Interviewer: The target is a bacterial 6-carboxy-5,6,7,8-tetrahydropterin synthase: MKRLYTISTEVHFSASHSLRGYDGGCARVHGHNWVLRVYYEFTSLDSSGLTIDYGLLKEMVEKVIMPVFDHRHINDIEPFDRINPTSENIAAEIFRMCKENISFPNGELMVVELWETPTDMVRYSEEEE

The starting nanobody, numbered sequentially along its chain, is: QLQLVESGGGLVQAGGSMRLSCAASGSVDGYVMGWHRQAPGKQRELVAAIWDGYTFYDDSVKGRFTISRDNTKNTVYLQMNSLKVEDTAVYYCARYDYSGGQSTKYWGQGTQVTVSS

The two are predicted to dock like this:
């Protein structure tokens, strides 16, 4: 029997964006308090019975995400200077950033959930072929 | 109450090496131990961590810094090689404690590292 452990942590950032090609009069900038939740799947535990300390995981994710997005206008951040900063595209970019910058021998990023508002979210994952 | 005492900081020329030590008044085995640093005018940032058989290094120090520990002496080390002026900071040792659904940290008082060109 193979045991799998999925853990998650939340990171919060405040950022604005506007969607190109959308007619709301002048280009209207919208600010949100975004909630990012990341899910990592681990295949083993350390000697203390933990996958990884949640605080450490949160710090790793924050180091990747906060300098890029927090207190920023997302339209000014690559690739969003060319791609519409929809929740879908932002979630996909966050997934790429976390996957490229955070790795574990016994763990893998599975899912990113991004909440634009307290009730509206996108879940992004990638399927191996 | 846990106390963490950093030592080994000082002045070093760019390209040089230095080893920091963190003596804990309690166990380091079974905990995540980390080194953070705070450069003038910047926020404290994670530099390296060690837990069980795993390590983490920030990209800015990867290949130059090595974290290690001696569980019998309750001491954590940071070996810093190929030092750069931008490594100048106060370096803090931390023990991560997970309790009651929260992860918190105990901090040392810090040791100054100054890299001169």
């Amino acid at each position: 029997m193979k045991r799998l452990y999925t853990i998650s942590t939340e990171v919060h950032f405040s950022a604005s964006h506007s969607l190109r090609g959308y007619d709301g009069g002048c280009a209207r900038v919208h600010g949100h308090n975004w909630v990012l939740r990341v899910y990592y799947e681990f295949t083993s535990l350390d000697s203390s019975g933990l996958t990884i300390d949640y605080g450490l995981l949160k710090e790793m994710v924050e180091k990747v995400i906060m300098p890029v997005f927090d207190h920023r206008h997302i339209n000014d951040i690559e690739p969003f200077d060319r791609i519409n900063p929809t929740s879908e595209n932002i979630a996909a970019e966050i997934f790429r950033m976390c996957k490229e910058n955070i790795s574990f021998p016994n763990g893998e990023l599975m899912v990113v959930e991004l909440w634009e508002t307290p009730t509206d979210m996108v879940r992004y994952s990638e399927e191996e072929e | 109450q846990l106390q963490l005492v950093e030592s080994g900081g000082g002045l070093v020329q760019a390209g040089g090496s230095m080893r920091l030590s963190c003596a804990a008044s309690g166990s380091v085995d079974g905990y995540v131990m980390g080194w953070h640093r705070q450069a003038p005018g910047k926020q404290r940032e994670l530099v390296a961590a060690i837990w069980d058989g795993y390590t983490f290094y920030d990209d800015s120090v990867k290949g130059r810094f090595t974290i290690s520990r001696d569980n019998t002496k309750n001491t954590v080390y940071l070996q810093m090689n190929s030092l750069k002026v931008e490594d100048t900071a106060v370096y803090y040792c931390a023990r991560y404690d997970y309790s009651g659904g929260q992860s918190t940290k105990y901090w040392g008082q810090g040791t100054q590292v100054t890299v001169s060109s």

Designer: All structures and binding effects here come from computation, not measurement.

Interviewer: What happens with binder Tyr54 to Ser and Phe56 to Ile, both in CDR2?

Designer: The pair is predicted to impair binding severely. Tyr54 originally rests against target Pro105, and Phe56 against target Met60. The mutant has no reliable pose, so its contacts are unknown. Losing aromatic cover over these nonpolar residues is a plausible cause, but neither substitution can be singled out.

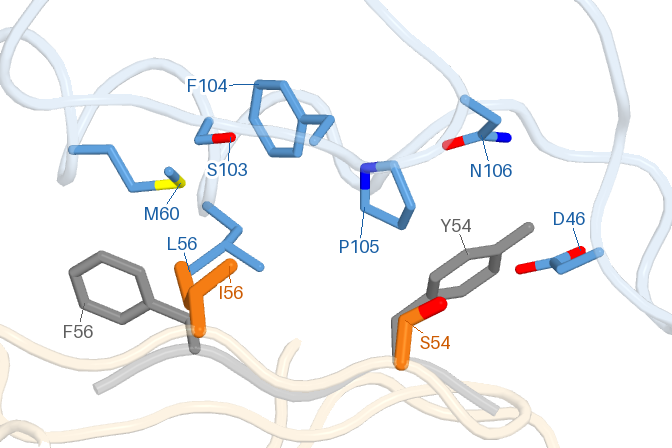
Binder Tyr54 to Ser and Phe56 to Ile near target Met60 and Pro105, with old side chains gray, new ones orange and target residues blue. The close-ups each come from a single predicted structure, whose polar contacts are dashed; the discussion ignores those that don't recur across predictions.

Interviewer: And Asp52 to Leu, in the same binder loop?

Designer: It ranks far worse, so the starting design remains the incumbent. Asp52 lies against target Asp46 and hydrogen-bonds to target Ser47, including its backbone. The mutant cannot be placed with confidence; a bulkier, greasy side chain may simply suit this polar loop poorly.

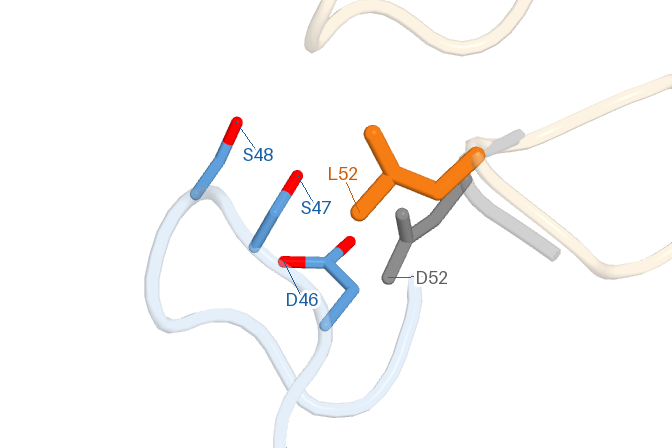
Binder Asp52 to Leu, laid onto the earlier pose, beside target Asp46, Ser47 and Ser48.

Interviewer: What about binder Trp51 to Tyr with Tyr54 to Asn?

Designer: That is predicted to be deleterious, and neither is kept. Trp51, in CDR2, spans a hydrophobic patch of target Ile52, Leu56, Met60 and Phe104, while Tyr54 meets target Pro105. Smaller, more polar replacements might cover this surface less well, though no trustworthy pose is available to confirm it.

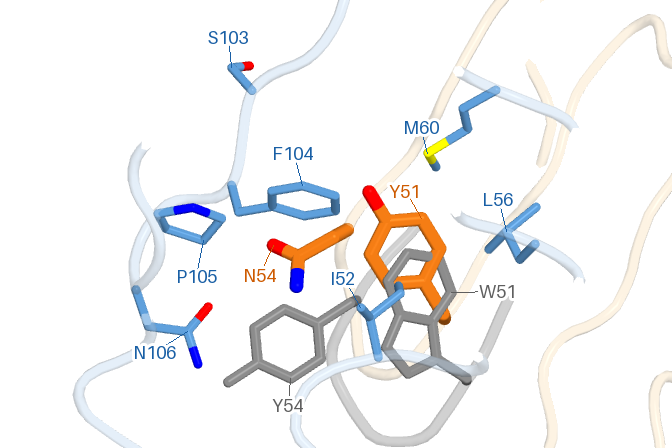
Binder Trp51 to Tyr and Tyr54 to Asn near target Ile52, Leu56, Met60, Phe104 and Pro105.

Interviewer: How does Val32 to Ala, in the binder's CDR1, fare?

Designer: The modelled interaction gets stronger, making this mutant the incumbent. Valine presses on target Asp53 and Leu56, whereas alanine only grazes them. Meanwhile, binder Leu46 gains contact with target Leu56, and binder Tyr96 with target Gly55. The smaller side chain may let its neighbours settle against that helix.

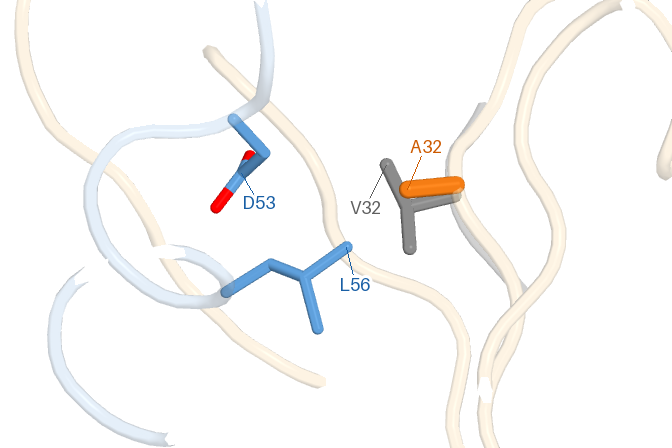
Binder Val32 to Ala beside target Asp53 and Leu56.

Interviewer: In the binder's CDR3, what do Asp97 to Gly and Ser103 to Asn do?

Designer: Together they rank worse and are dropped. Position 97 hardly reaches target Asp53 with either side chain. Ser103 hydrogen-bonds to that aspartate, but Asn103 finds no lasting partner. The missing bond could explain the decline, although the glycine's effect is not separated.

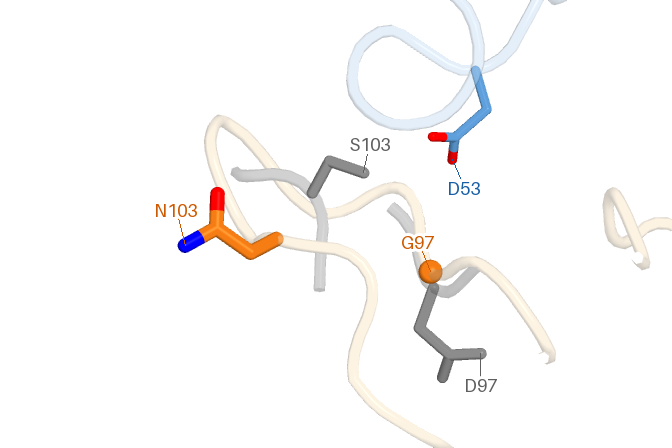
Binder Asp97 to Gly and Ser103 to Asn near target Asp53, with the old binder laid onto the new pose.

Interviewer: Suppose binder Asp97 to Gly comes with Trp51 to Gln.

Designer: This combination is predicted to improve binding, and both carry forward. Gln51 keeps contact with target Ile52, gives up Leu56, Met60 and Phe104, and hydrogen-bonds to target Asp46 and the backbone of target Asp53. Gly97 remains marginal to the interface. Elsewhere, binder Leu46 trades its contact with target Leu56 for a backbone hydrogen bond to target Lys63, and binder Tyr54 loses touch with target Asn106. An amide can both donate and accept hydrogen bonds, which may repay the lost packing, but the gain belongs to the pair.

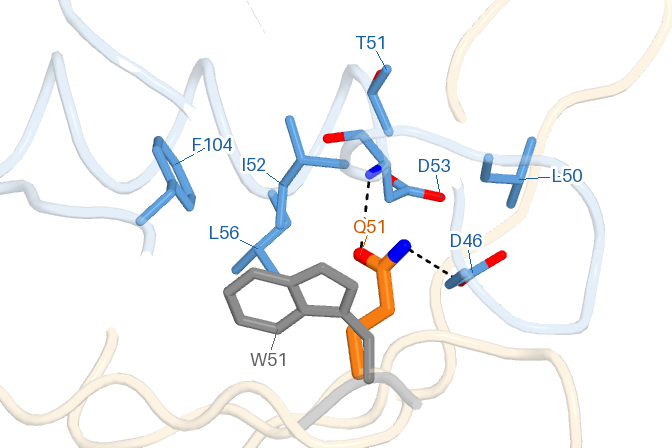
Binder Trp51 to Gln among target Asp46, Ile52, Asp53, Leu56 and Phe104.

Interviewer: What follows from binder Asp52 to Tyr plus Tyr96 to Asn?

Designer: A much weaker modelled interaction. Tyr96, in CDR3, lies across target Asp53, Gly55, Leu56 and Glu59, hydrogen-bonding to the glutamate; Asn96 touches and bonds to Asp53 only. Tyr52 stays against target Asp46 but bonds to the backbone of target Thr51 instead of Ser47. Binder His36 and Gln51 also lose their bonds to target Glu59 and Asp46, respectively. Either substitution could be responsible, and neither stays.

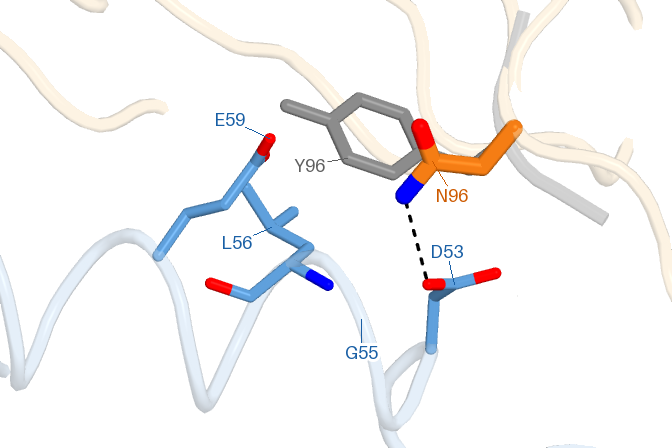
Binder Tyr96 to Asn against target Asp53, Gly55, Leu56 and Glu59.

Interviewer: And positive charges at those binder positions, Asp52 to Arg and Tyr96 to Lys?

Designer: The mutant ranks far worse than the incumbent. Asp52 sits close to target Asp46, and Tyr96 next to target Asp53 and Glu59, so the new charges look complementary on paper. Yet no dependable pose emerges, leaving no new contacts to explain the result.

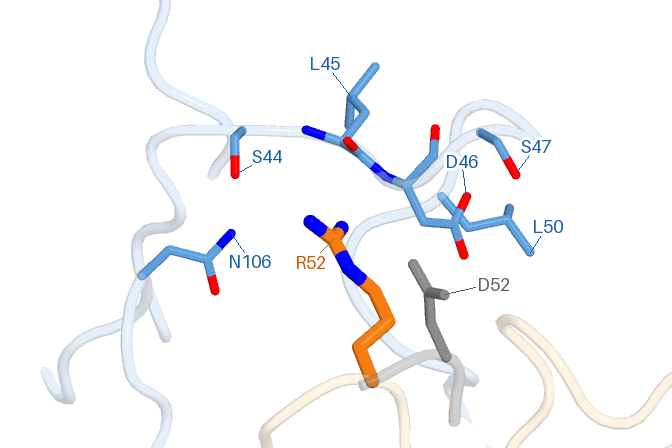
Binder Asp52 to Arg near target Asp46, Ser47 and Leu50.

Interviewer: How about binder Asp52 to Gly with Tyr54 to Phe?

Designer: That is predicted to be neutral, so the incumbent stands. Gly52 has no stable contact, shedding both the bond to target Ser47's backbone and the like-charge encounter with target Asp46, effects that may cancel. Tyr54 by now nestles against target Ile52, Met60, Phe104 and Pro105; phenylalanine keeps these and adds target Ser103.

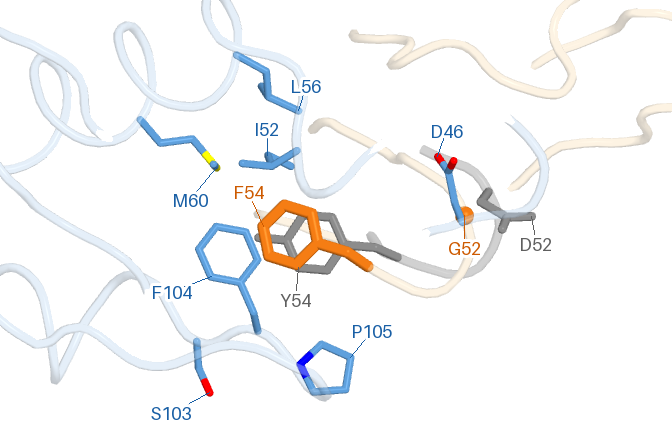
Binder Asp52 to Gly and Tyr54 to Phe near target Asp46, Ile52, Met60, Phe104 and Pro105.

Interviewer: What does binder Tyr54 to Phe do alone?

Designer: It ranks about the same and is not adopted. Both rings cover the same hydrophobic target residues, suggesting that the hydroxyl is dispensable. The comparison also implies that glycine at binder position 52 costs little here, so leucine's earlier penalty may reflect added bulk more than lost hydrogen bonds.

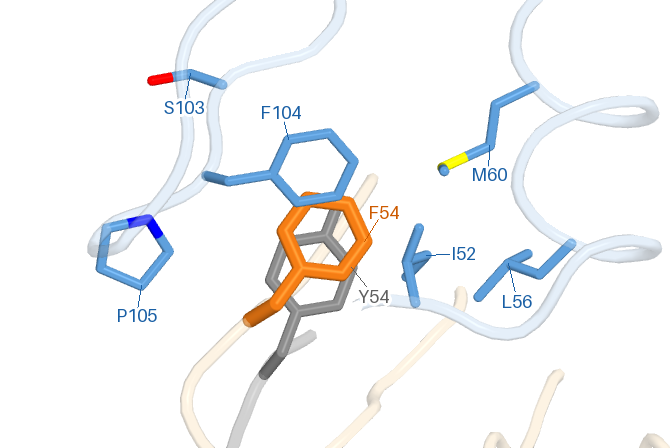
Binder Tyr54 to Phe beside target Ile52, Met60, Phe104 and Pro105.

Interviewer: And binder Tyr96 to Lys by itself?

Designer: Predicted binding is sharply impaired, and tyrosine stays. Lysine forms a salt bridge with target Glu59, bonds to the backbone of target Gly55 and touches target Leu56, but the ring's broad packing is gone. I infer that a flat surface against this helix matters more than charge pairing through a flexible chain.

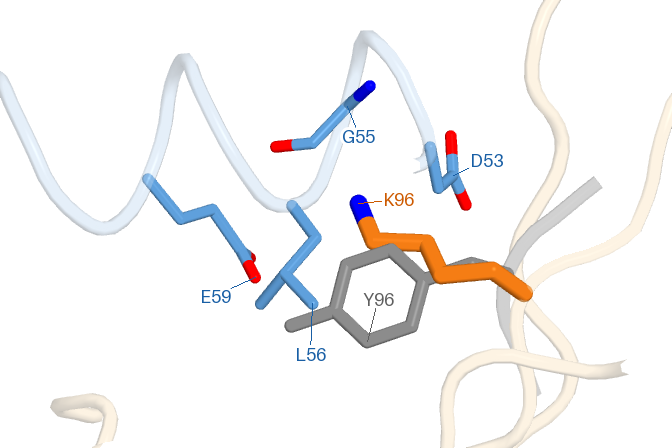
Binder Tyr96 to Lys with target Asp53, Gly55, Leu56 and Glu59.

Interviewer: Where do Gly97 to Phe and Lys105 to Arg, in the binder's CDR3, land?

Designer: They rank far worse and are discarded. Like glycine, Phe97 merely brushes target Asp53, and Arg105 preserves lysine's salt bridge to target Glu59, so the local contacts do not explain it. Hydrogen bonds disappear elsewhere, from binder Leu46, Asp52 and Ser103 to target Lys63, Ser47 and Gly55, respectively. Perhaps the added bulk disturbs the overall fit.

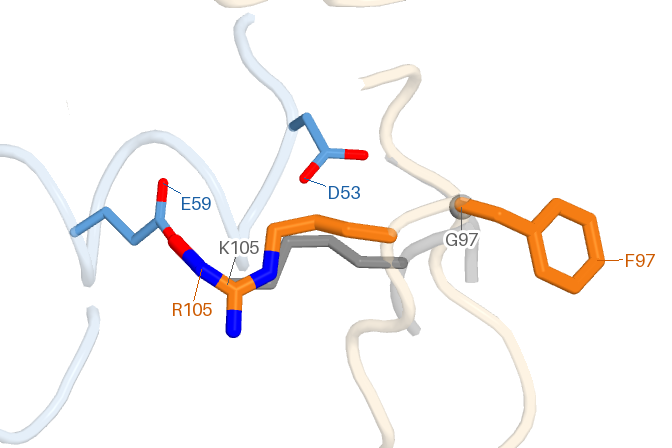
Binder Gly97 to Phe and Lys105 to Arg near target Asp53 and Glu59.

Interviewer: What about binder Gln51 to Tyr together with Lys105 to Tyr?

Designer: The modelled interaction gets far weaker, leaving the incumbent in place. Tyr51 leans on target Asp46 and Ile52 without glutamine's hydrogen bonds. Tyr105 bonds to target Asp53, and the salt bridge to target Glu59 vanishes. The binder also shifts, its His36 and Leu46 losing their bonds to target Glu59 and Lys63. These polar links may hold it in register, though the substitutions' separate effects are unknown.

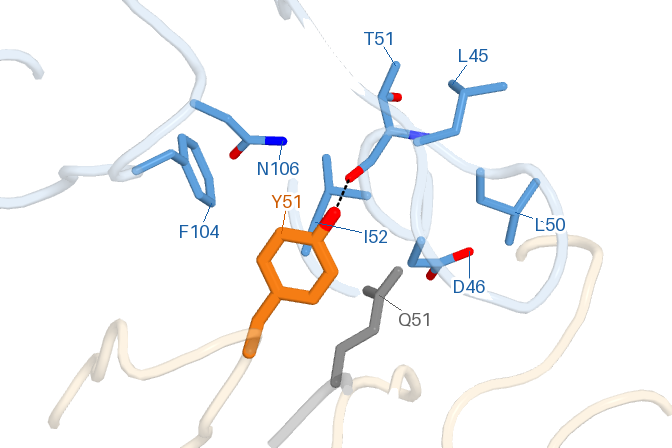
Binder Gln51 to Tyr among target Asp46, Thr51, Ile52 and Phe104.

Interviewer: How does Gly53 to Asp, in the binder's CDR2, turn out?

Designer: It is predicted to be beneficial and joins the incumbent. Neither glycine nor aspartate makes a persistent contact with the target, so the contacts offer no explanation. An effect on the loop's shape is possible, but that is conjecture.

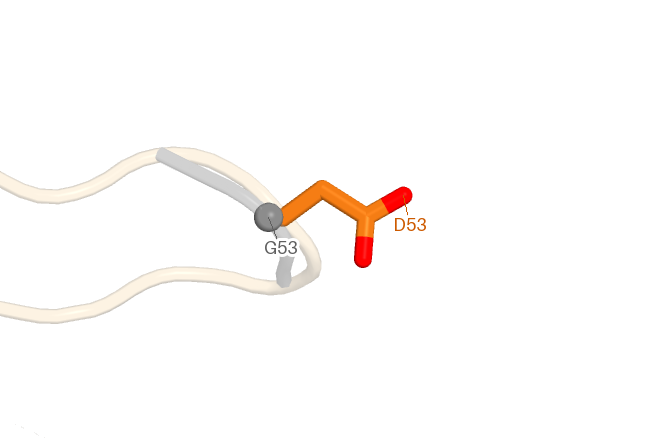
Binder Gly53 to Asp, with no target residue near enough to draw.

Interviewer: And binder Phe56 to Tyr with Tyr96 to Phe?

Designer: This mutant ranks better, and both substitutions are kept. Tyr56 rests on target Met60, as phenylalanine does. Phe96 still covers target Asp53, Gly55, Leu56 and Glu59, without the hydrogen bond to Glu59, while binder Ser103 loses its bond to target Gly55's backbone. This supports the ring being what matters at position 96, but the contacts do not reveal why the pair gains, or which substitution contributes.

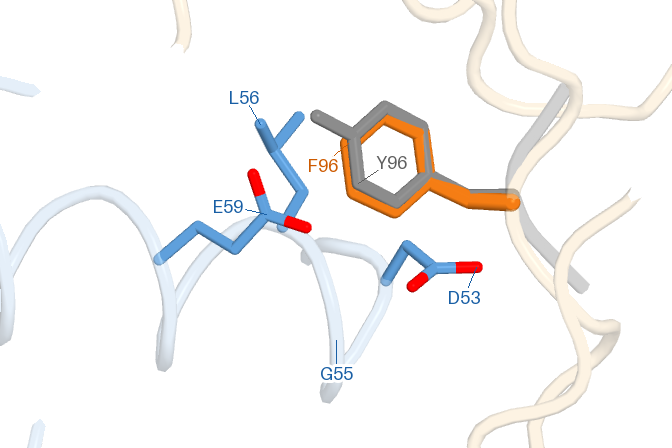
Binder Tyr96 to Phe against target Asp53, Gly55, Leu56 and Glu59.

Interviewer: Which design is best overall?

Designer: The one carrying Val32 to Ala, Trp51 to Gln, Gly53 to Asp, Phe56 to Tyr, Tyr96 to Phe and Asp97 to Gly. It ranks far better than the start, with a confidently predicted interface: QLQLVESGGGLVQAGGSMRLSCAASGSVDGYAMGWHRQAPGKQRELVAAIQDDYTYYDDSVKGRFTISRDNTKNTVYLQMNSLKVEDTAVYYCARFGYSGGQSTKYWGQGTQVTVSS

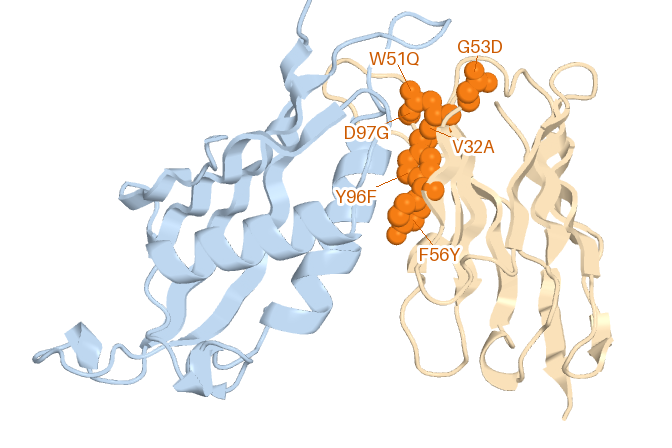
The whole final complex, with the target pale blue, the binder pale orange and side chains that differ from the start as orange spheres.

Interviewer: What does this target want from a binder?

Designer: The predictions favor aromatic rings at binder position 96, over target Gly55 and Leu56; at 54, against target Ile52, Phe104 and Pro105; and at 56, on target Met60. They favor small alanine at 32, and hydrogen-bonding glutamine at 51 paired with glycine at 97. Aspartate at binder position 53 helps for reasons unknown.

Polar anchors complete the modelled interface: binder His36 and Lys105 engage target Glu59, while binder Glu45, Asp58 and the Leu46 backbone hold target Lys63.

The predictions argue against trading the binder's ring at 96 for lysine, even with a salt bridge, and against leucine or perhaps any bulky residue at 52. On evidence from paired substitutions only, they also disfavor small polar residues at 54, tyrosine at 51, phenylalanine at 97, asparagine at 103 and replacing Lys105.